# Fitting an antibody to the strands and loops of a bacterial RND transporter

A tyrosine beside a cluster of methionines was the landmark of this site on the target, a bacterial RND transporter. Lysines and an arginine lined other parts of the surface. The binder was an antibody Fv, numbered here sequentially along each chain.

Target sequence: MNHLLRTLIASTSLITTLAAAADPLPLVDAEVRKVDTAAGKITLKHGDIPNLDMPAMTMVFQVRNPATLPPLKVGDQVRFRAEKVNGAYVASDIEPRR

Starting design: VH: EVQLVQSGAEVKKPGESLKISCKGSGYKFQFFPTGWVRQMPGKGLEWMGIIELMIDETRYSPSFQGQVTISADKSITTAYLQWSSLKASDTAMYYCARGFDSPEYGLGHWGQGTLVTVSS VL: DIVMTQTPLSSPVTLGQPASISCRSSQSLVDSAGISYLYWLQQRPGQPPRLLIYEGSNRASGVPDRFSGSGAGTDFTLKISRVEAEDVGVYYCMQTLEDPYTFGGGTKVEIK

The two are predicted to dock like this:
């Protein structure tokens, strides 16, 4: 493979067949406020989300993998990543906080 | 400071179209839902619907589904309420408000209202 | 739809005396985390609604402490400890637990 692809991989922690290596999105602490498994949505009371210039607030996200929603309950303390995808805000990597 | 400024009063005839506006300022407009509330003359408050720009979703009360269109333009931080064909029964005060889905921030900021009068 | 029933319809009050407004919902407004999706709004004559109480009992910013909200489940109360002239208006409870969001019918507070 060419050195350009290896150079991109070496500069970040993300690896794909062509994807640039990039810093992972920050994990943000949150409390689960509402889970809508049927619609693939979650409402989170979250801390600051620096990659979106978003202050701490409570708001609704689409969930990247809705199959992760059924184990979650209102009141759960989690951490997650957020990004803007095609005009909508998407939560991913939702996991328990210790 | 957070503000919601609505378009001015309207006097219309039945069958005419209308689009009224609600401009938000002092906050990140795309992060907060905007809802619409009707108040018929001498009556209480009725929730018409909400636009949630964060998830690109618009929801309507069943009483207003198909009767109005709620939309927004993020580039000018403005929400809209629209009729394709007004009826005399649409005569009312219309309010916008921020944050209907957020218990911590919801309903704390309201527009001044837009009076719509529909008469022959 | 969640039905919100307010009583009384009208509450004429002598200045400086208390007022109490009841709101009853057709189902519980409390989620599994204990949050009440119940709001109290004030509408002074000729003005838009103004938030007074959120989550059943929390005063919104700038609301005087003579306003208090209490209750849980299906039964909520707004109290004004000493009514002032500026408190004249219509008071609404509202729920945002489920679509469609619904309001109580309103309670008119007026000075007698």
């Amino acid at each position: 493979m060419n050195h350009l692809l290896r150079t991109l991989i070496a500069s970040t922690s993300l690896i794909t067949t062509l994807a640039a290596a990039a810093d992972p999105l920050p994990l943000v602490d949150a409390e689960v406020r509402k889970v809508d498994t049927a619609a693939g949505k979650i409402t989170l009371k979250h801390g600051d989300i620096p990659n979106l210039d978003m202050p701490a607030m409570t708001m609704v996200f689409q969930v990247r993998n809705p199959a992760t929603l059924p184990p979650l309950k209102v009141g759960d303390q989690v951490r997650f990543r957020a990004e803007k995808v095609n005009g909508a805000y998407v939560a991913s990597d939702i996991e328990p906080r210790r | 400071e957070v503000q919601l400024v609505q378009s001015g009063a309207e006097v219309k005839k039945p069958g005419e179209s209308l689009k009224i506006s609600c401009k938000g300022s002092g906050y990140k407009f795309q992060f907060f839902p905007t809802g619409w509330v009707r108040q018929m003359p001498g009556k209480g408050l009725e929730w018409m619907g909400i636009i949630e720009l964060m998830i690109d979703e618009t929801r309507y009360s069943p009483s207003f589904q198909g009767q109005v269109t709620i939309s927004a333009d993020k580039s000018i931080t403005t929400a809209y309420l629209q009729w394709s064909s007004l009826k005399a029964s649409d005569t009312a005060m219309y309010y916008c408000a921020r944050g209907f889905d957020s218990p911590e921030y919801g309903l704390g900021h309201w527009g001044q209202g837009t009076l719509v009068t529909v008469s022959s | 739809d969640i039905v919100m029933t307010q009583t009384p319809l009208s509450s004429p009050v002598t200045l400086g005396q208390p007022a109490s407004i009841s709101c009853r919902s057709s189902q519980s407004l409390v989620d599994s985390a204990g949050i009440s999706y119940l709001y109290w709004l004030q509408q002074r004559p000729g003005q838009p609604p103004r938030l007074l109480i959120y989550e059943g009992s929390n005063r919104a910013s700038g609301v005087p402490d003579r306003f208090s909200g209490s209750g849980a489940g299906t039964d909520f109360t707004l109290k004004i400890s000493r009514v002032e002239a500026e408190d004249v208006g219509v008071y609404y409870c509202m729920q945002t637990l489920e679509d469609p969001y619904t309001f109580g019918g309103g309670t008119k507070v007026e000075i007698k």

All structures and binding effects were computed with a model, and none was measured. Each variant was built on the running best and compared with it.

## CDR-L1 and the edge of CDR-H1

The model suggested that light-chain p.Ile35Asn left affinity higher than before. Isoleucine had only rested against target Arg33, whereas asparagine also hydrogen-bonded to it, and heavy-chain Glu104 gained a salt bridge to the same arginine. A polar amide probably suited this charged neighbour better. The variant became the running best.

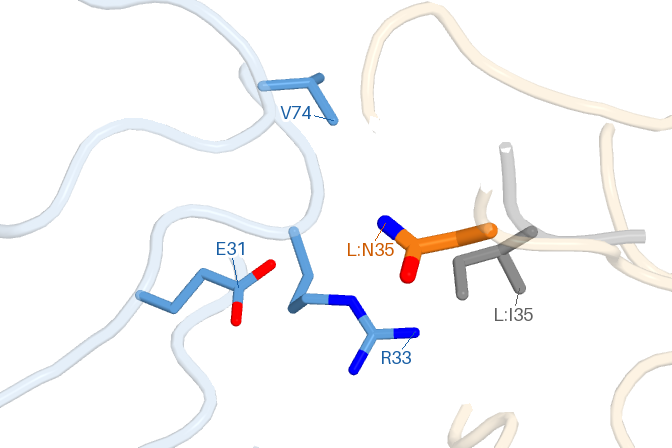
Light-chain p.Ile35Asn, old side chain gray and new orange, with target Glu31, Arg33 and Val74 in blue. These views use one predicted model apiece and draw its polar contacts as dashes; only those that persist from model to model count as bonds in the text.

When light-chain p.Ala33Ser was introduced, the predicted verdict for binding was impairment. Serine kept alanine's contact with target Val74 and added a hydrogen bond to its backbone, but the bridge from heavy-chain Glu104 to target Arg33 disappeared. The new bond may not have repaid that loss, and alanine stayed.

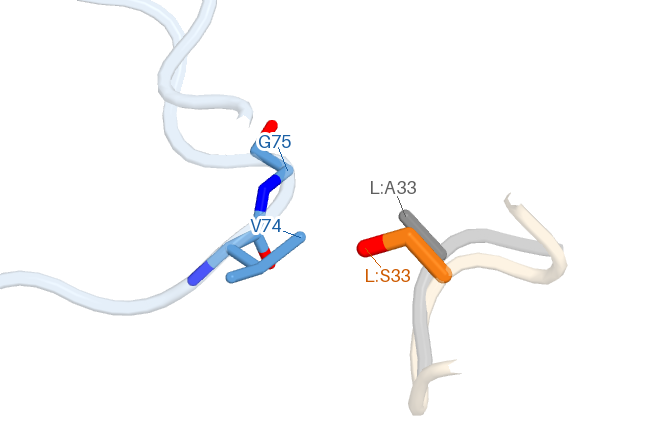
Light-chain p.Ala33Ser beside target Val74 and Gly75.

As for heavy-chain p.Lys28Asn, it left predicted affinity about as it was. Lysine had formed a salt bridge with target Asp53 and hydrogen-bonded to its backbone. Asparagine made no lasting contact, and light-chain Asn35 lost its bond to target Arg33. The peripheral charge pair seemed dispensable, but the substitution was not adopted.

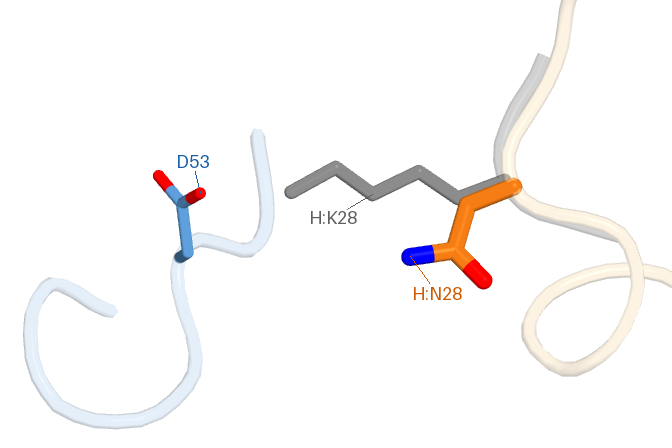
Heavy-chain p.Lys28Asn with target Asp53.

## The central strands and the Arg33 flank

The binder bearing heavy-chain p.Ser102His was predicted to engage the target about as tightly as the running best. In CDR-H3, serine had grazed target Thr58; histidine bonded to that residue's backbone and lay against Thr58 and Met59. However, target Arg33 lost its bonds to heavy-chain Glu104 and light-chain Asn35. Gains and losses may have cancelled, and serine remained.

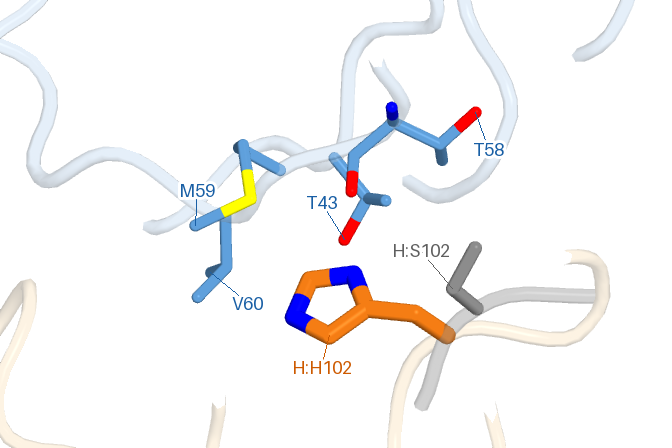
Heavy-chain p.Ser102His near target Thr43, Thr58, Met59 and Val60.

The model indicated that light-chain p.Asp31Tyr lowered affinity. Aspartate had scarcely reached target Arg33 and Val74, while tyrosine contacted both and hydrogen-bonded to the arginine. Its CDR-L1 neighbours lost out, Ala33 leaving Val74 and Asn35 giving up its bond to Arg33. The ring possibly crowded them, and it was dropped.

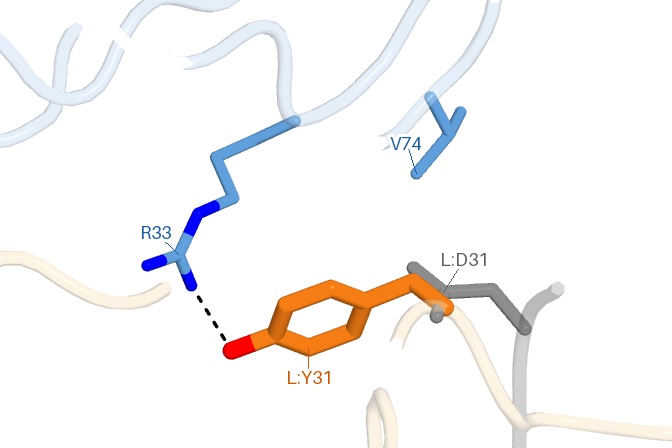
Light-chain p.Asp31Tyr with target Arg33 and Val74.

With heavy-chain p.Met54Ile in place, the computed verdict was impaired binding. This CDR-H2 methionine had nestled against target Met59, Val60 and Tyr89, with a backbone-to-backbone hydrogen bond to the tyrosine. Isoleucine lost both that bond and Val60, perhaps because a side chain branching close to the backbone fitted poorly here. Methionine was retained.

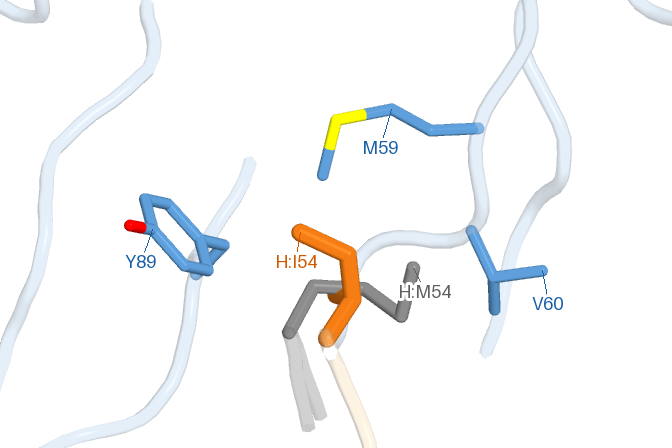
Heavy-chain p.Met54Ile facing target Met59, Val60 and Tyr89.

## Across the heavy-chain loops and CDR-L1

Heavy-chain p.Lys28Asn/p.Phe100Glu/p.Leu107Phe with light-chain p.Ala33Ser greatly improved predicted affinity. Asn28 gave up target Asp53, and Ser33 traded packing against target Val74 for a bond to its backbone. CDR-H3 positions 100 and 107 had no persistent target contact before or after. Elsewhere, heavy-chain Gln30 gained a hydrogen bond to target Lys84 and heavy-chain Asp101 settled against target Met57 and Thr58, although some bonds to target Arg33 were lost.

Since Asn28 alone had been neutral and Ser33 unfavorable, a reshaped CDR-H3 was a plausible explanation, but no single substitution could be credited. All four passed into the new running best.

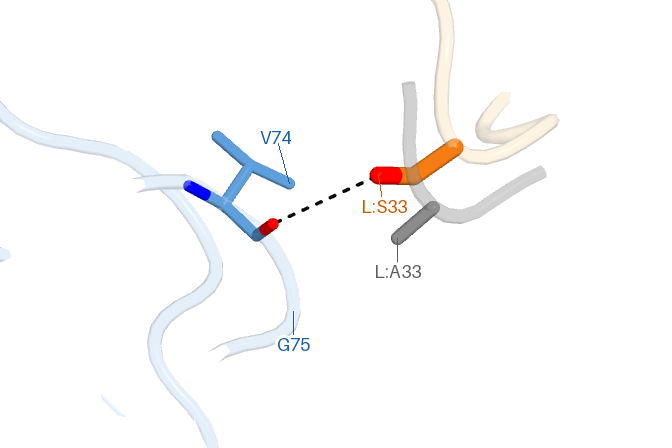
Light-chain p.Ala33Ser, from the combined variant, with target Val74 and Gly75.

The binder carrying heavy-chain p.Glu57Asp was expected to hold the target about as tightly as the running best. Either acid formed a salt bridge from CDR-H2 to target Lys41, suggesting that the pairing tolerated a shorter side chain. Glutamate stayed.

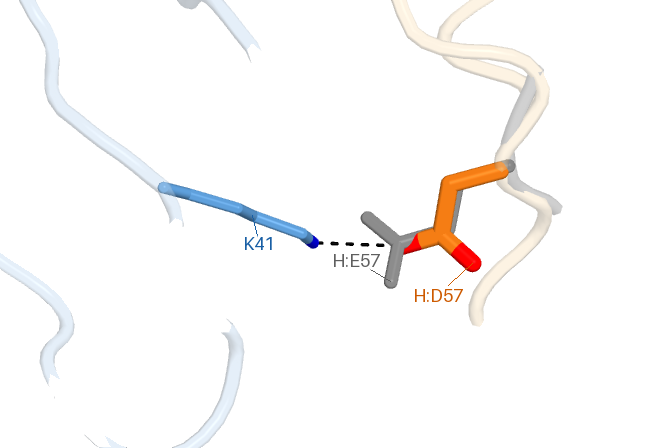
Heavy-chain p.Glu57Asp opposite target Lys41.

According to the model, heavy-chain p.Gln30Glu/p.Met54Phe/p.Glu104Thr with light-chain p.Ser33Arg left affinity far lower than before. Glu30 exchanged hydrogen bonds to target Lys84 and Gly87 for a salt bridge with Lys84, while Phe54 preserved methionine's contacts. Thr104 lost a salt bridge to target Lys34, and Arg33 touched target Val74 without serine's hydrogen bond. The polar losses may have added up, though their shares could not be separated. The set was discarded.

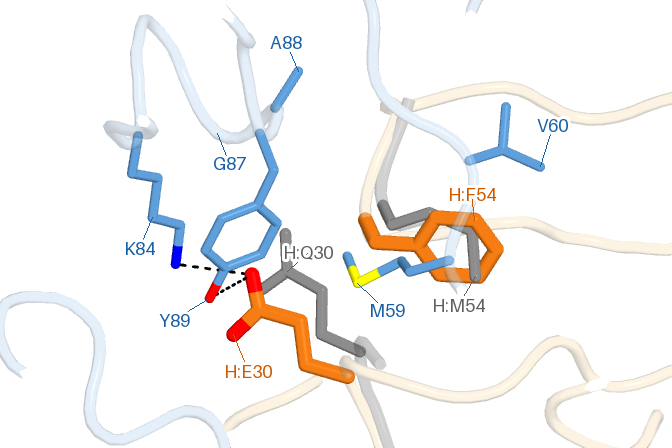
Heavy-chain p.Gln30Glu/p.Met54Phe among target Met59, Val60, Lys84, Gly87 and Tyr89.

When heavy-chain p.Gln30Ser/p.Glu52Gln/p.Asp101Ser and light-chain p.Asn35Glu were introduced, the predicted verdict was severe impairment. Ser30 lost the bonds to target Lys84 and Gly87 and only brushed Tyr89. Ser101 kept target Met57 but released Thr58, and Gln52 stayed marginal. Glu35 gained a salt bridge to target Arg33, apparently too little to offset the other changes. None was kept.

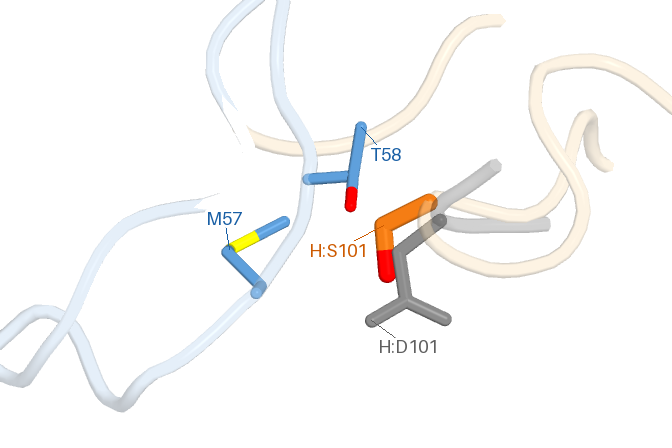
Heavy-chain p.Asp101Ser with target Met57 and Thr58.

Heavy-chain p.Glu52Asp, on its own, sharply weakened predicted affinity. The CDR-H2 glutamate had merely skimmed target Lys41 and Val60. With aspartate, that touch vanished and the binder shifted: heavy-chain Gln30 and Phe31 left target Tyr89, while heavy-chain Asn28 and Phe31 met target Asp53. Glutamate, which stayed, may have helped orient the binder, although its own contacts did not explain so large an effect.

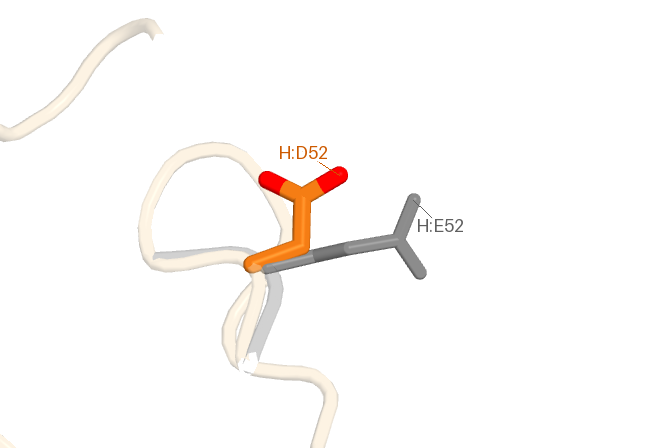
Heavy-chain p.Glu52Asp, with the earlier binder superimposed on the new pose.

The binder bearing heavy-chain p.Asp101Asn engaged the target, in the model, about as tightly as the running best. The amide sat more loosely on target Met57 and Thr58 than the acid had, so neither the charge nor that snug fit appeared essential. Aspartate remained.

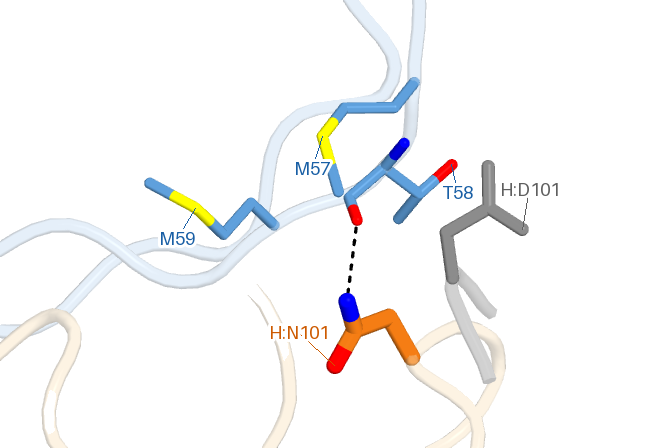
Heavy-chain p.Asp101Asn alongside target Met57, Thr58 and Met59.

## The nonpolar surface from Met57 to Phe61

The model suggested that heavy-chain p.Ile55Glu left affinity far lower. From CDR-H2, isoleucine had covered target Lys41, Val60, Phe61 and Gln62, with its backbone hydrogen-bonded to Gln62. The variant could not be placed reliably, so its contacts were unknown. Burying a carboxylate against this partly nonpolar patch was probably costly despite the nearby lysine, and isoleucine was retained.

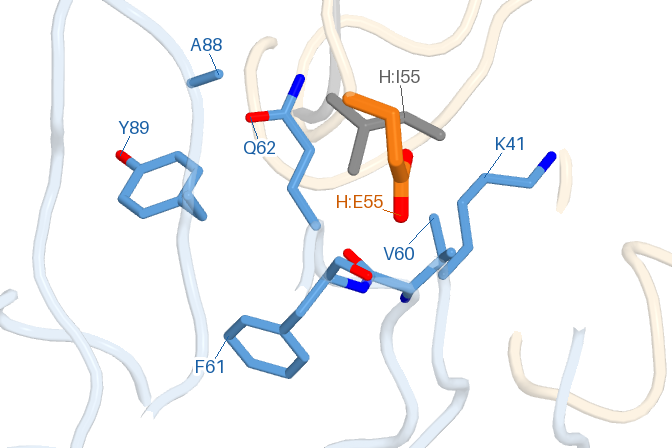
Heavy-chain p.Ile55Glu, overlaid on the earlier pose, with target Lys41, Val60, Phe61 and Gln62.

Once heavy-chain p.Phe31Met/p.Met54Ile/p.Asp101Ser/p.Glu104Tyr was introduced, the computed verdict was much poorer binding. Phe31 had spanned target Met54, Pro55, Met57, Met59 and Tyr89, and the other replaced residues had reached target Val60, Thr58 and Lys34, among others. No trustworthy arrangement of the new complex emerged. Ile54 had already been unfavorable alone, but the blame could not be divided, and the set was dropped.

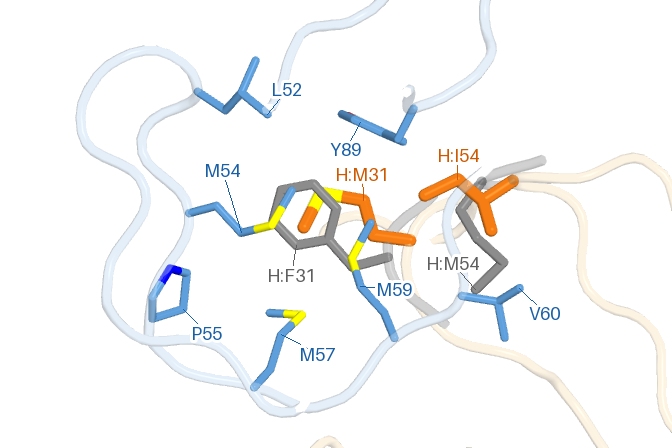
Heavy-chain p.Phe31Met/p.Met54Ile with target Met54, Pro55, Met57, Met59, Val60 and Tyr89.

## The light chain at Arg33 and Val74

In CDR-L2, light-chain p.Glu55Lys greatly weakened predicted affinity. Glutamate had hardly touched target Arg33, but lysine put a positive charge close to it, making repulsion a likely cause. Heavy-chain Phe31 also lost target Pro55, and heavy-chain Asp101 lost target Met57. The running best stood.

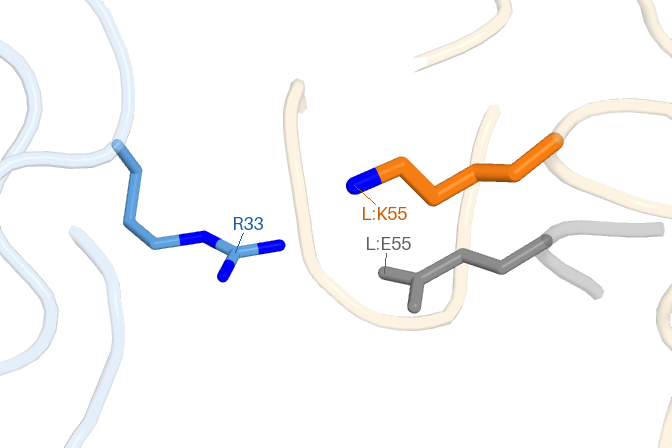
Light-chain p.Glu55Lys near target Arg33.

The binder bearing light-chain p.Ser33Ile was predicted to engage the target more tightly than the running best, and it took that place. Isoleucine surrendered serine's bond to the backbone of target Val74 and lay against Val74 and Gly75. Together with the earlier preference for alanine over serine, this suggested that the target loop rewarded nonpolar contact more than a hydrogen bond.

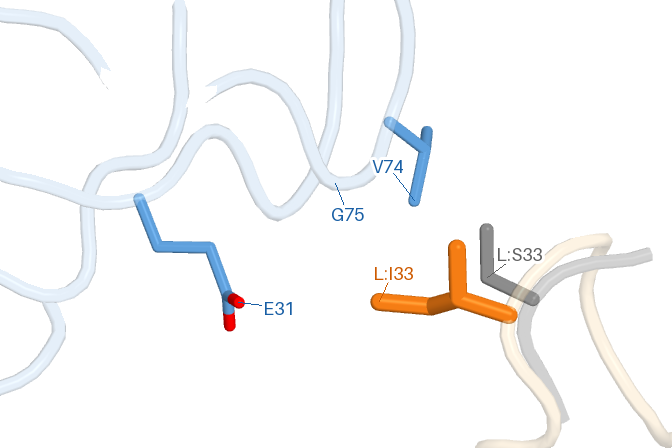
Light-chain p.Ser33Ile with target Glu31, Val74 and Gly75.

## The methionine cluster and its surroundings

The model indicated that heavy-chain p.Phe31Leu/p.Glu57Asn/p.Asp101Gly with light-chain p.Tyr37Phe left affinity far lower. Leu31 kept target Met54 and Tyr89 but missed Pro55 and Met57, which the broader ring had covered. Asn57 lost the salt bridge to target Lys41, Gly101 only grazed target Thr58, and Phe37 lost a faint contact with target Arg33. Thinning the interface in several places probably explained the result, and the variant was set aside.

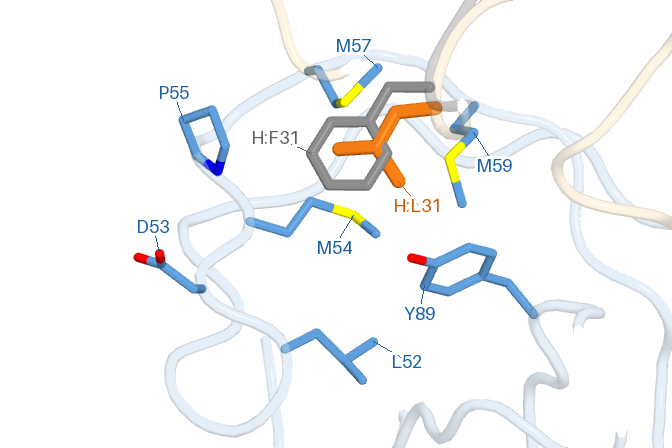
Heavy-chain p.Phe31Leu among target Met54, Pro55, Met57, Met59 and Tyr89.

## The whole interface

The best design overall carried heavy-chain p.Lys28Asn/p.Phe100Glu/p.Leu107Phe and light-chain p.Ala33Ile/p.Ile35Asn. It was predicted to bind far better than the starting design, through a confidently modelled interface.

Final design: VH: EVQLVQSGAEVKKPGESLKISCKGSGYNFQFFPTGWVRQMPGKGLEWMGIIELMIDETRYSPSFQGQVTISADKSITTAYLQWSSLKASDTAMYYCARGEDSPEYGFGHWGQGTLVTVSS VL: DIVMTQTPLSSPVTLGQPASISCRSSQSLVDSIGNSYLYWLQQRPGQPPRLLIYEGSNRASGVPDRFSGSGAGTDFTLKISRVEAEDVGVYYCMQTLEDPYTFGGGTKVEIK

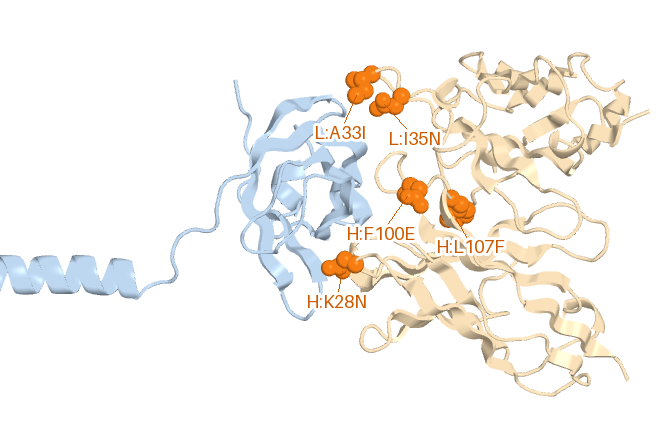
The final complex, target pale blue and binder pale orange, with side chains that differed from the start as orange spheres.

The predictions favored a nonpolar heavy-chain core: aromatic Phe31 across the target's methionine cluster, unbranched Met54 beside target Tyr89, and Ile55 over target Val60 and Phe61. Around it, the preferred designs had heavy-chain Gln30 bonding to target Lys84 and Gly87, either acid at heavy-chain 57 facing target Lys41, and aspartate or asparagine at heavy-chain 101. Support for Phe31 and Gln30, as for the non-contacting heavy-chain Glu100 and Phe107, came only from combined substitutions. On the light chain, the model preferred nonpolar isoleucine at 33 and polar asparagine at 35, although the latter's bond to target Arg33 was not a steady feature of the final interface.

The changes to avoid, by these predictions, were an acid at heavy-chain 55, isoleucine at heavy-chain 54, a shorter acid at heavy-chain 52, a bulky tyrosine at light-chain 31, and a positive charge at light-chain 55 beside target Arg33.